# Side-chain replacements in a minibinder against a Nocardia STAS domain

The starting design is a helical minibinder of 74 residues, and it has no reliably predicted position on its target, a STAS domain-containing protein from Nocardia.

Target sequence: MTDFRSTSRVSATGATPTCVIAGEIDIRTVEGFRSTLLGALRSGEPAIVDLTRVTFFGVAGLRALVEARDYAAAQQISMWIIGSHCVERLLVVAGLGDDFGIRR

Starting binder: SKYSDEEYEERKKIAKEILENSKSPKEALKALKEKLPDETLEFILSLIERILAKYGYENPFFYAVGIAVLKAVQ

Backbone model:
Amino acid sequence: MTDFRSTSRVSATGATPTCVIAGEIDIRTVEGFRSTLLGALRSGEPAIVDLTRVTFFGVAGLRALVEARDYAAAQQISMWIIGSHCVERLLVVAGLGDDFGIRR
Amino acid sequence: SKYSDEEYEERKKIAKEILENSKSPKEALKALKEKLPDETLEFILSLIERILAKYGYENPFFYAVGIAVLKAVQ
Repeated sequence: MTDFRSTSRVSATGATPTCVIAGEIDIRTVEGFRSTLLGALRSGEPAIVDLTRVTFFGVAGLRALVEARDYAAAQQISMWIIGSHCVERLLVVAGLGDDFGIRR
Repeated sequence: SKYSDEEYEERKKIAKEILENSKSPKEALKALKEKLPDETLEFILSLIERILAKYGYENPFFYAVGIAVLKAVQ
């Protein structure tokens, strides 16, 4: 069963809102992932994308993340990720380990 | 999704068997394209990624093949 979930949580006053994504990001779920990323960026405010609950992250997800980064850069929006082990591993393999300001 | 969970799992089984019976990444990719002719290269890669994630630590050959194919496609 393909398992993809997303929620947005508005942080306490003065904090950047966090977009929480869970489950598996692959070719079967990437359209939902892409839409969620773009939705988080359309406010124009800095976006934190929490991927710590992502249990699978393939090349399709990587492409969507790069597209969102490029969009954010073009719109002058700061985007930060909180990576899981599987996400961070793929970023390192792809030579992008330092490209997505990671927060804890 | 294009496929039901059952159809997706069946395609993973086909890919796993091909990887088990192939002697090189090139041979594996050729067989995958022959056995799954209607699938895009991106979909085939996604099956390999799933197999690598599930069996990579238990089967170093799968891990090496999967990584080599992933790098060759990019």

All structures and outcomes here are computed, and none has been tested at the bench. Each round makes replacements in the parent, the best design so far, and is judged against it.

## Round 1

The first pair, p.Glu42Pro/p.Tyr63Asn, alters binder helices 3 and 4, where neither original residue has a definable target partner. The variant ranks worse and is still not placed with confidence. Proline removes a backbone hydrogen-bond donor and may disturb the helix, though the two effects cannot be separated.

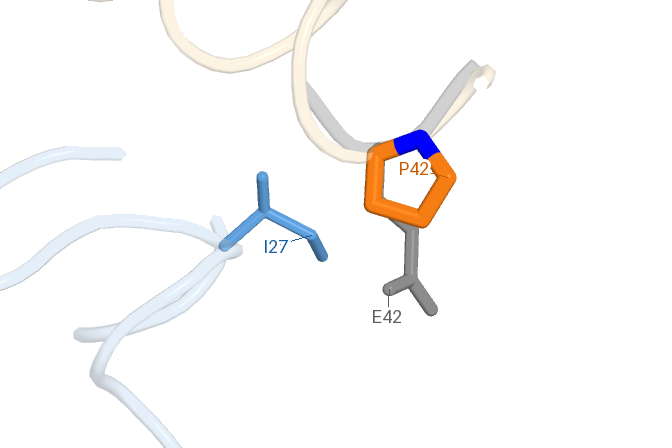
The p.Glu42Pro site near target Ile27, with the old binder laid onto the new pose; old side chains are gray, new ones orange and target residues blue. In every panel, a dashed line is a polar contact in that particular model; the text goes by what most predictions agree on, which may be fewer bonds.

## Round 2

On its own, p.Arg50Tyr exchanges a flexible cation in helix 3, with no assignable contacts, for an aromatic ring. Predicted affinity falls. The pose remains uncertain, so there is no interface from which to read a cause.

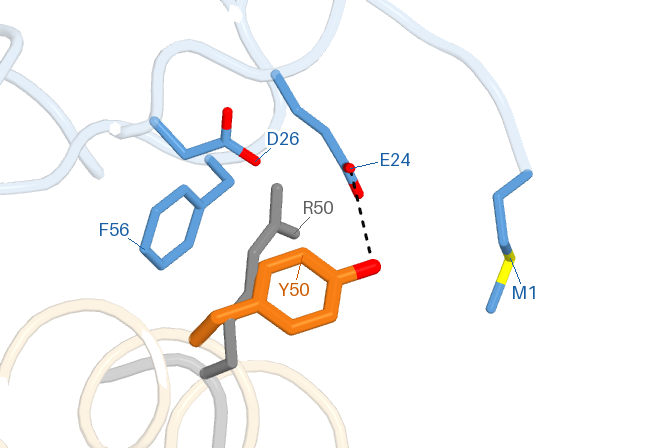
The p.Arg50Tyr replacement with target Met1, Glu24, Asp26 and Phe56.

## Round 3

Next, p.Tyr3Phe/p.Glu42Asp removes a hydroxyl from the binder's N-terminal loop and shortens an acid in helix 3, both without known partners. The ranking is essentially unchanged, and the parent stays. Asp42 forms a salt bridge with target Arg63, while Phe3 finds no lasting contact. A plausible ion pair does not necessarily make a better design.

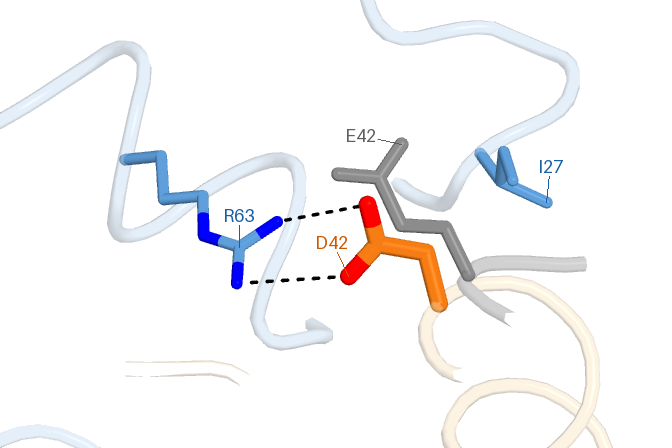
The p.Glu42Asp replacement with target Ile27 and Arg63.

## Round 4

With p.Ala53Asn/p.Lys71Arg, a small side chain in helix 3 becomes polar and helix 4 swaps one base for another. Neither has established contacts in the parent. Computed binding goes down, and the placement is still unresolved. Asparagine suits a helix less well than alanine, which may contribute.

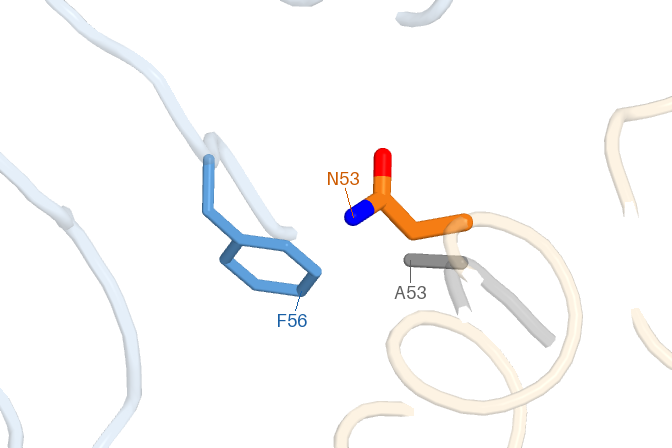
The p.Ala53Asn replacement beside target Phe56.

## Round 5

In p.Arg50His/p.Tyr63Leu, helix 3 receives an imidazole and helix 4 an aliphatic side chain, again replacing residues with no defined partners. This variant ranks better and becomes the parent.

There is now an interface to read. His50 hydrogen-bonds to target Asp26 and rests against Phe56, whereas binder Leu63 has no persistent target contact. A compact ring with polar nitrogens seems well suited to a spot between an acid and an aromatic group, although Leu63 could be helping through the binder's fold.

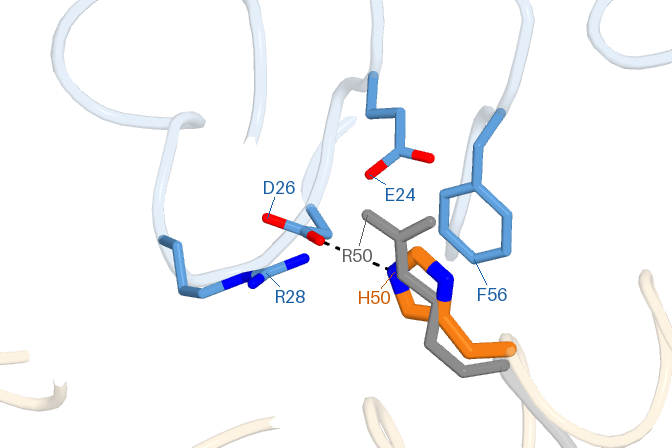
The p.Arg50His replacement with target Glu24, Asp26, Arg28 and Phe56.

## Round 6

Both changes in p.Phe43Gln/p.His50Tyr lie in helix 3, where Phe43 grazes target Ile27 and His50 engages Asp26 and Phe56. Predicted affinity falls sharply, and the binder loses its defined position. Tyrosine also fared poorly at position 50 in round 2, so it may be too long to reproduce the histidine's geometry. Losing the ring at 43 could add to the cost.

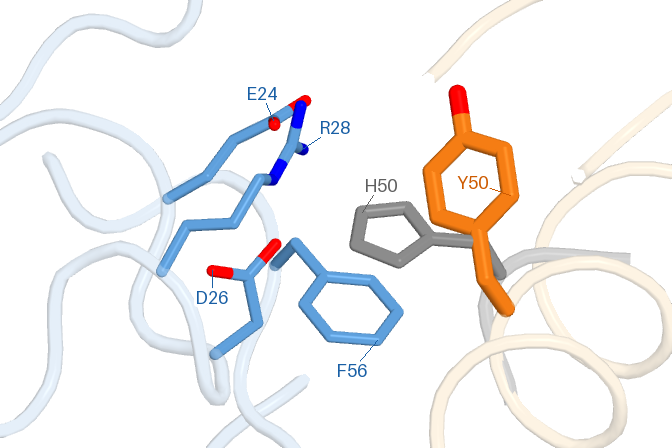
The p.His50Tyr variant laid onto the parent's pose, with target Glu24, Asp26, Arg28 and Phe56.

## Round 7

The single replacement p.Glu49Val concerns a helix 3 residue that lies against target Phe56, Gly58 and Val59 and hydrogen-bonds to the Val59 backbone. The variant is far inferior by the score, with no dependable pose. This time the loss belongs to one position. Valine is short, branched and unable to hydrogen-bond through its side chain, so it probably gives up both reach and a polar anchor.

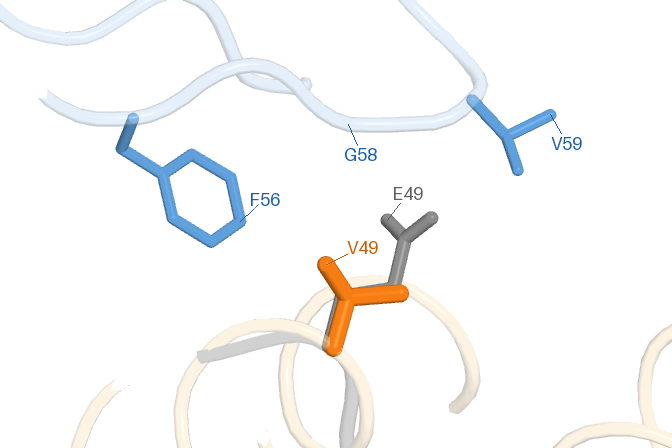
The p.Glu49Val variant laid onto the parent's pose, with target Phe56, Gly58 and Val59.

## Round 8

The triple p.Asp5Tyr/p.Tyr8Glu/p.Ser46Gly spans two helices. In helix 1, Asp5 touches target Met1 and forms a salt bridge with Arg28, against which Tyr8 also lies. In helix 3, Ser46 meets target Ile27.

Computed binding goes down steeply, and the model can no longer place the binder reliably. The new acid at 8 apparently cannot make up for removing the original ion pair, the ring and the serine side chain, but their separate costs are unknown.

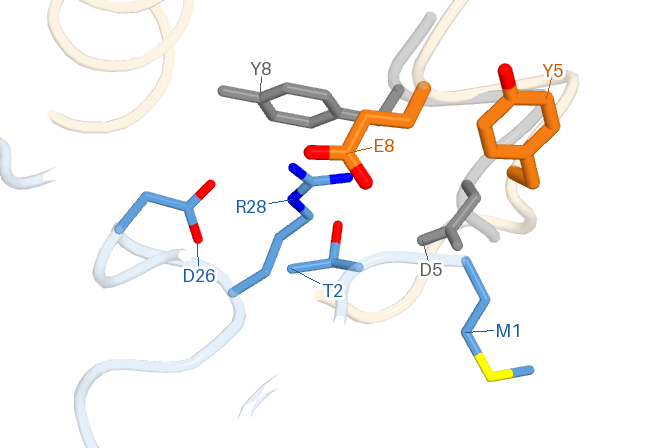
The p.Asp5Tyr/p.Tyr8Glu replacements laid onto the parent's pose, with target Met1, Thr2, Asp26 and Arg28.

## Round 9

A charge reversal, p.Lys54Glu, alters a helix 3 residue that makes no sustained contact with the target. It is predicted to improve binding and is carried forward. Glu54 also stays clear of the target, but binder Asp5 gains a hydrogen bond to target Thr2. The effect is presumably indirect, perhaps through overall charge or a small adjustment of the pose.

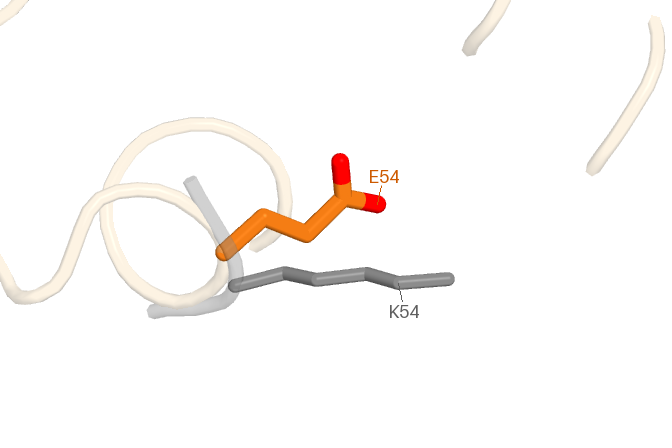
The p.Lys54Glu replacement, with no target residue close enough to draw.

## Round 10

Three conservative changes come together in p.Tyr8Phe/p.Phe43Tyr/p.Val73Ile. Tyr8 lies on target Arg28, Phe43 only brushes Ile27, and Val73 in helix 4 just reaches target Arg63. Predicted affinity rises, and all three enter the parent.

Phe8 keeps the Arg28 contact, suggesting that the hydroxyl is dispensable there. Tyr43 sits more fully against Ile27, while Ile73 remains marginal. Elsewhere, binder Tyr3 settles against Arg28 and Ser46 hydrogen-bonds to the Ile27 backbone. A snugger fit around this target loop is the likely explanation, with no single replacement able to claim it.

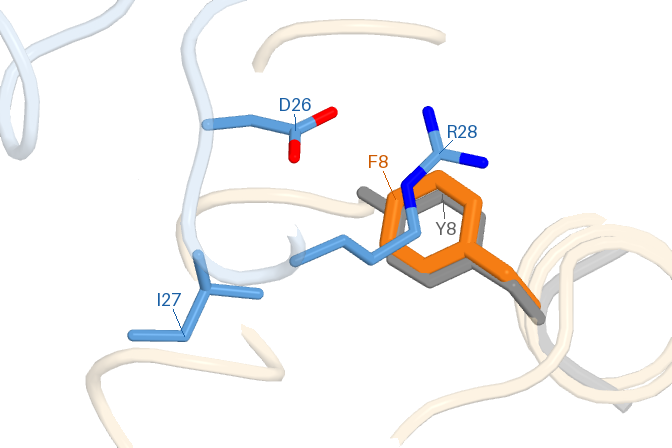
The p.Tyr8Phe replacement with target Asp26, Ile27 and Arg28.

## Round 11

Here p.Glu49Asp/p.Gly66His/p.Leu70Tyr shortens the acid that meets target Phe56, Gly58 and Val59, and adds bulk to helix 4. Gly66 has no regular partner, and Leu70 lightly touches target Val59 and Arg63.

The variant ranks far worse. Yet Asp49 retains the glutamate's contacts, including the backbone hydrogen bond, His66 skims Val59, and Tyr70 packs against it. The contacts alone do not account for the loss.

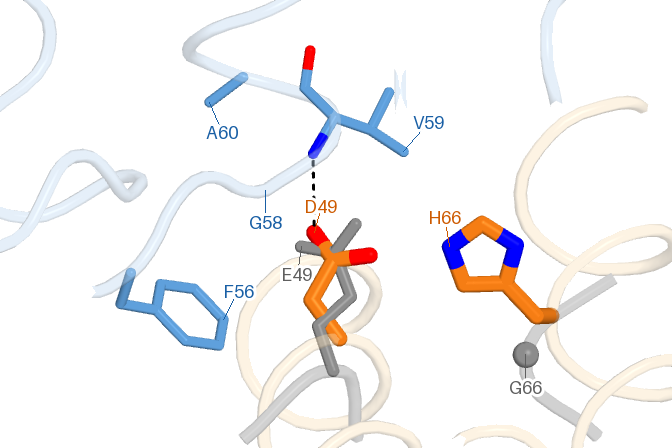
The p.Glu49Asp/p.Gly66His replacements with target Phe56, Gly58, Val59 and Ala60.

## Round 12

The pair p.Glu49Asp/p.Gly66His changes the same hydrogen-bonding acid and noncontacting glycine while leaving Leu70 alone. Again, computed binding drops a long way. Asp49 keeps its partners and His66 just reaches target Val59, so Tyr70 is not needed for a large loss. The shorter acid may strain to reach the backbone, or histidine may crowd a space that glycine leaves open.

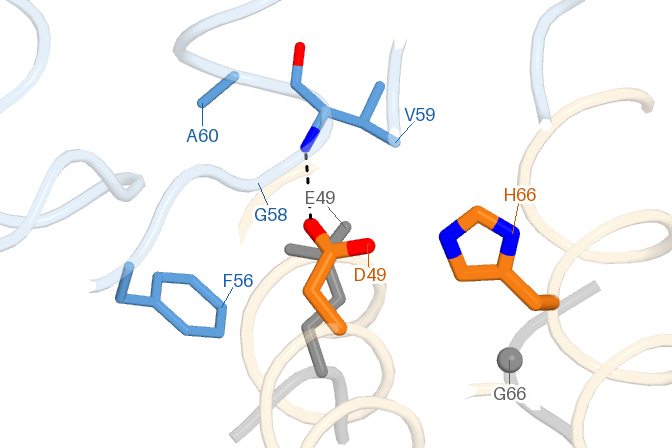
The p.Glu49Asp/p.Gly66His pair beside target Phe56, Gly58, Val59 and Ala60.

## Round 13

In p.Leu45Ile/p.Glu49Asp, the two replaced residues are a turn apart on helix 3. Both contact target Val59, Leu45 by packing and Glu49 also through its hydrogen bond. The pair is predicted to impair binding severely, and no trustworthy pose emerges. Branching one side chain nearer the backbone while shortening the other may spoil their joint fit around Val59.

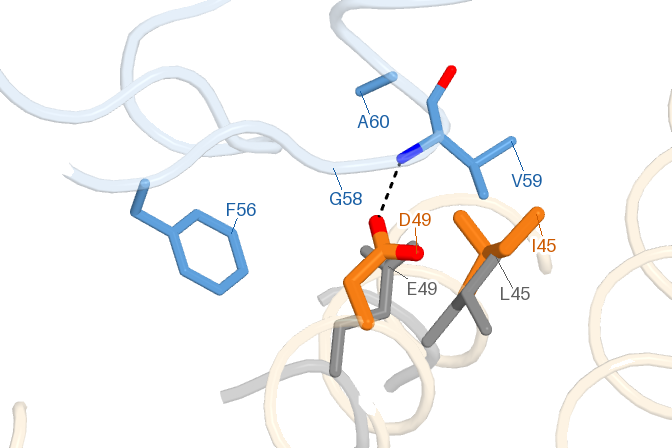
The p.Leu45Ile/p.Glu49Asp replacements with target Phe56, Gly58, Val59 and Ala60.

## Round 14

The combination p.Thr40Ser/p.Leu45Ile/p.Glu49Asp repeats those changes beside target Val59 and trims a loop threonine that has no stable target contact. It too is much inferior by the score.

The binder shifts. Ser40 stays unengaged, while Ile45 and Asp49 keep the old contacts and extend to target Ala60. Binder Leu63 meets target Val93, and Leu70 packs against target Arg63. Meanwhile, Tyr3 leaves Arg28 and Asp5 loses its hydrogen bonds to the backbones of Met1 and Thr2. The gains on one side appear not to repay the losses on the other.

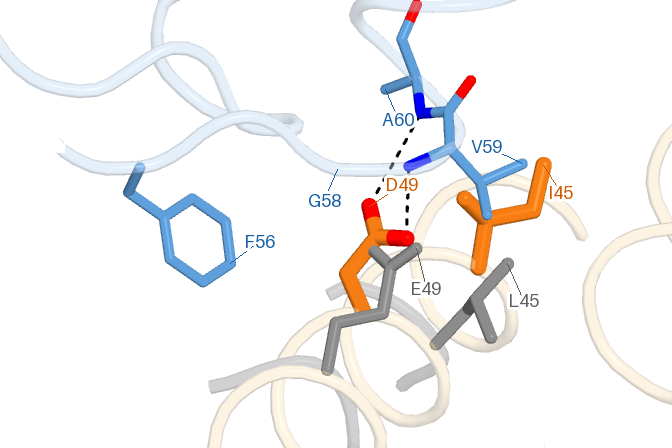
The p.Leu45Ile/p.Glu49Asp pair beside target Phe56, Gly58, Val59 and Ala60.

## Round 15

With p.Glu58Asp/p.Ile67Lys, a binder loop acid is shortened and a hydrophobic residue in helix 4 becomes charged. Neither original residue consistently touches the target. Computed binding goes up, making this the new parent. The new side chains also stay off the interface, so any benefit may lie in the binder's own conformation or surface.

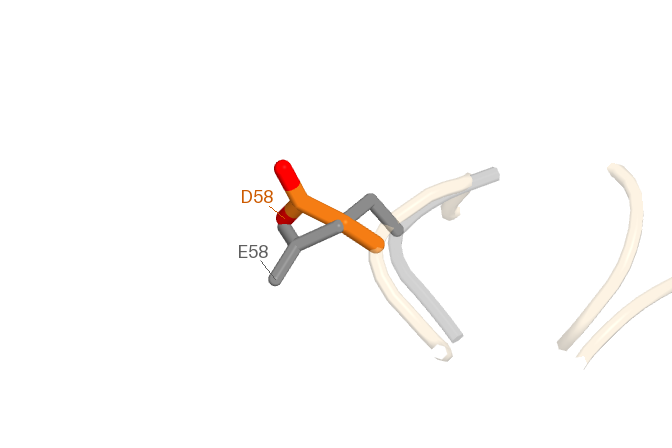
The p.Glu58Asp replacement, with no target residue near enough to show.

## Round 16

The set p.Glu39Asp/p.Glu49Asp/p.Leu70Tyr changes a noncontacting loop acid, the acid bonded to the target's Val59 backbone, and the leucine at the fringe of Val59 and Arg63. Predicted affinity falls, and the parent is retained.

Asp39 remains unengaged, Asp49 preserves the contacts at its position, and Tyr70 packs on Val59 and Arg63. Binder Glu42 gains a salt bridge to Arg63 and Tyr57 reaches target Leu90, but Tyr3 loses Ile27 and Arg28. Every variant containing Asp49 ranks below its parent, which makes it the prime suspect, although it is never tested alone.

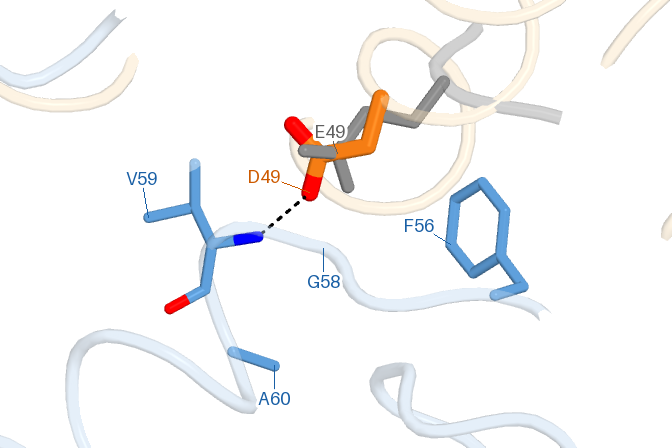
The p.Glu49Asp replacement with target Phe56, Gly58, Val59 and Ala60.

## What this target wants

The best design comes from round 15. It ranks far above the start, has a confidently predicted interface, and carries p.Tyr8Phe/p.Phe43Tyr/p.Arg50His/p.Lys54Glu/p.Glu58Asp/p.Tyr63Leu/p.Ile67Lys/p.Val73Ile.

Final binder: SKYSDEEFEERKKIAKEILENSKSPKEALKALKEKLPDETLEYILSLIEHILAEYGYDNPFFLAVGKAVLKAIQ

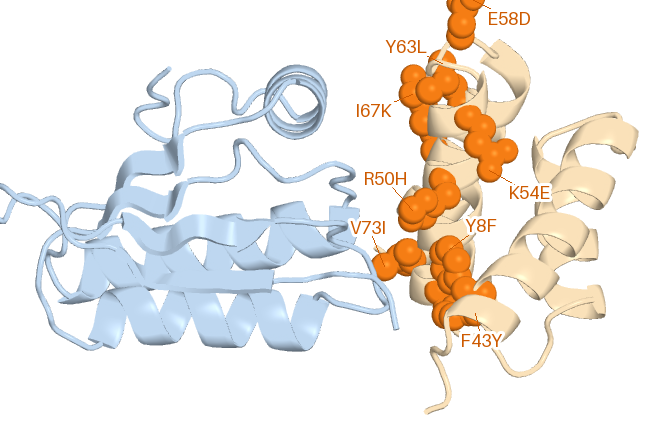
The final complex, with the target pale blue, the binder pale orange and side chains that differ from the start as orange spheres.

The predictions favor a binder whose helix 3 bridges two target patches. At the patch formed by Phe56, Gly58 and Val59, they favor Glu49, long enough to pack while hydrogen-bonding to the Val59 backbone. Leu45 covers Val59, the small Ala53 lies on Phe56, and the compact His50 links Phe56 to Asp26. At the edge, binder Tyr57 rests on target Arg89.

Around target Ile27 and Arg28, the preferred design combines aromatic rings at binder positions 3, 8 and 43 with a small hydroxyl side chain, Ser46, that reaches the Ile27 backbone. An acid at position 5 pairs with Arg28 and hydrogen-bonds to the backbones of Met1 and Thr2. Many of these assignments rest on contacts and grouped replacements rather than isolated tests.

The predictions argue against valine at 49, probably aspartate there too, tyrosine at 50, and replacing Asp5, the ring at 8 and Ser46 together. Positions off the interface, such as 54, are worth exploring, but extra contacts near target Arg63 are not enough to raise predicted affinity, particularly when the hold on Ile27 and Arg28 loosens.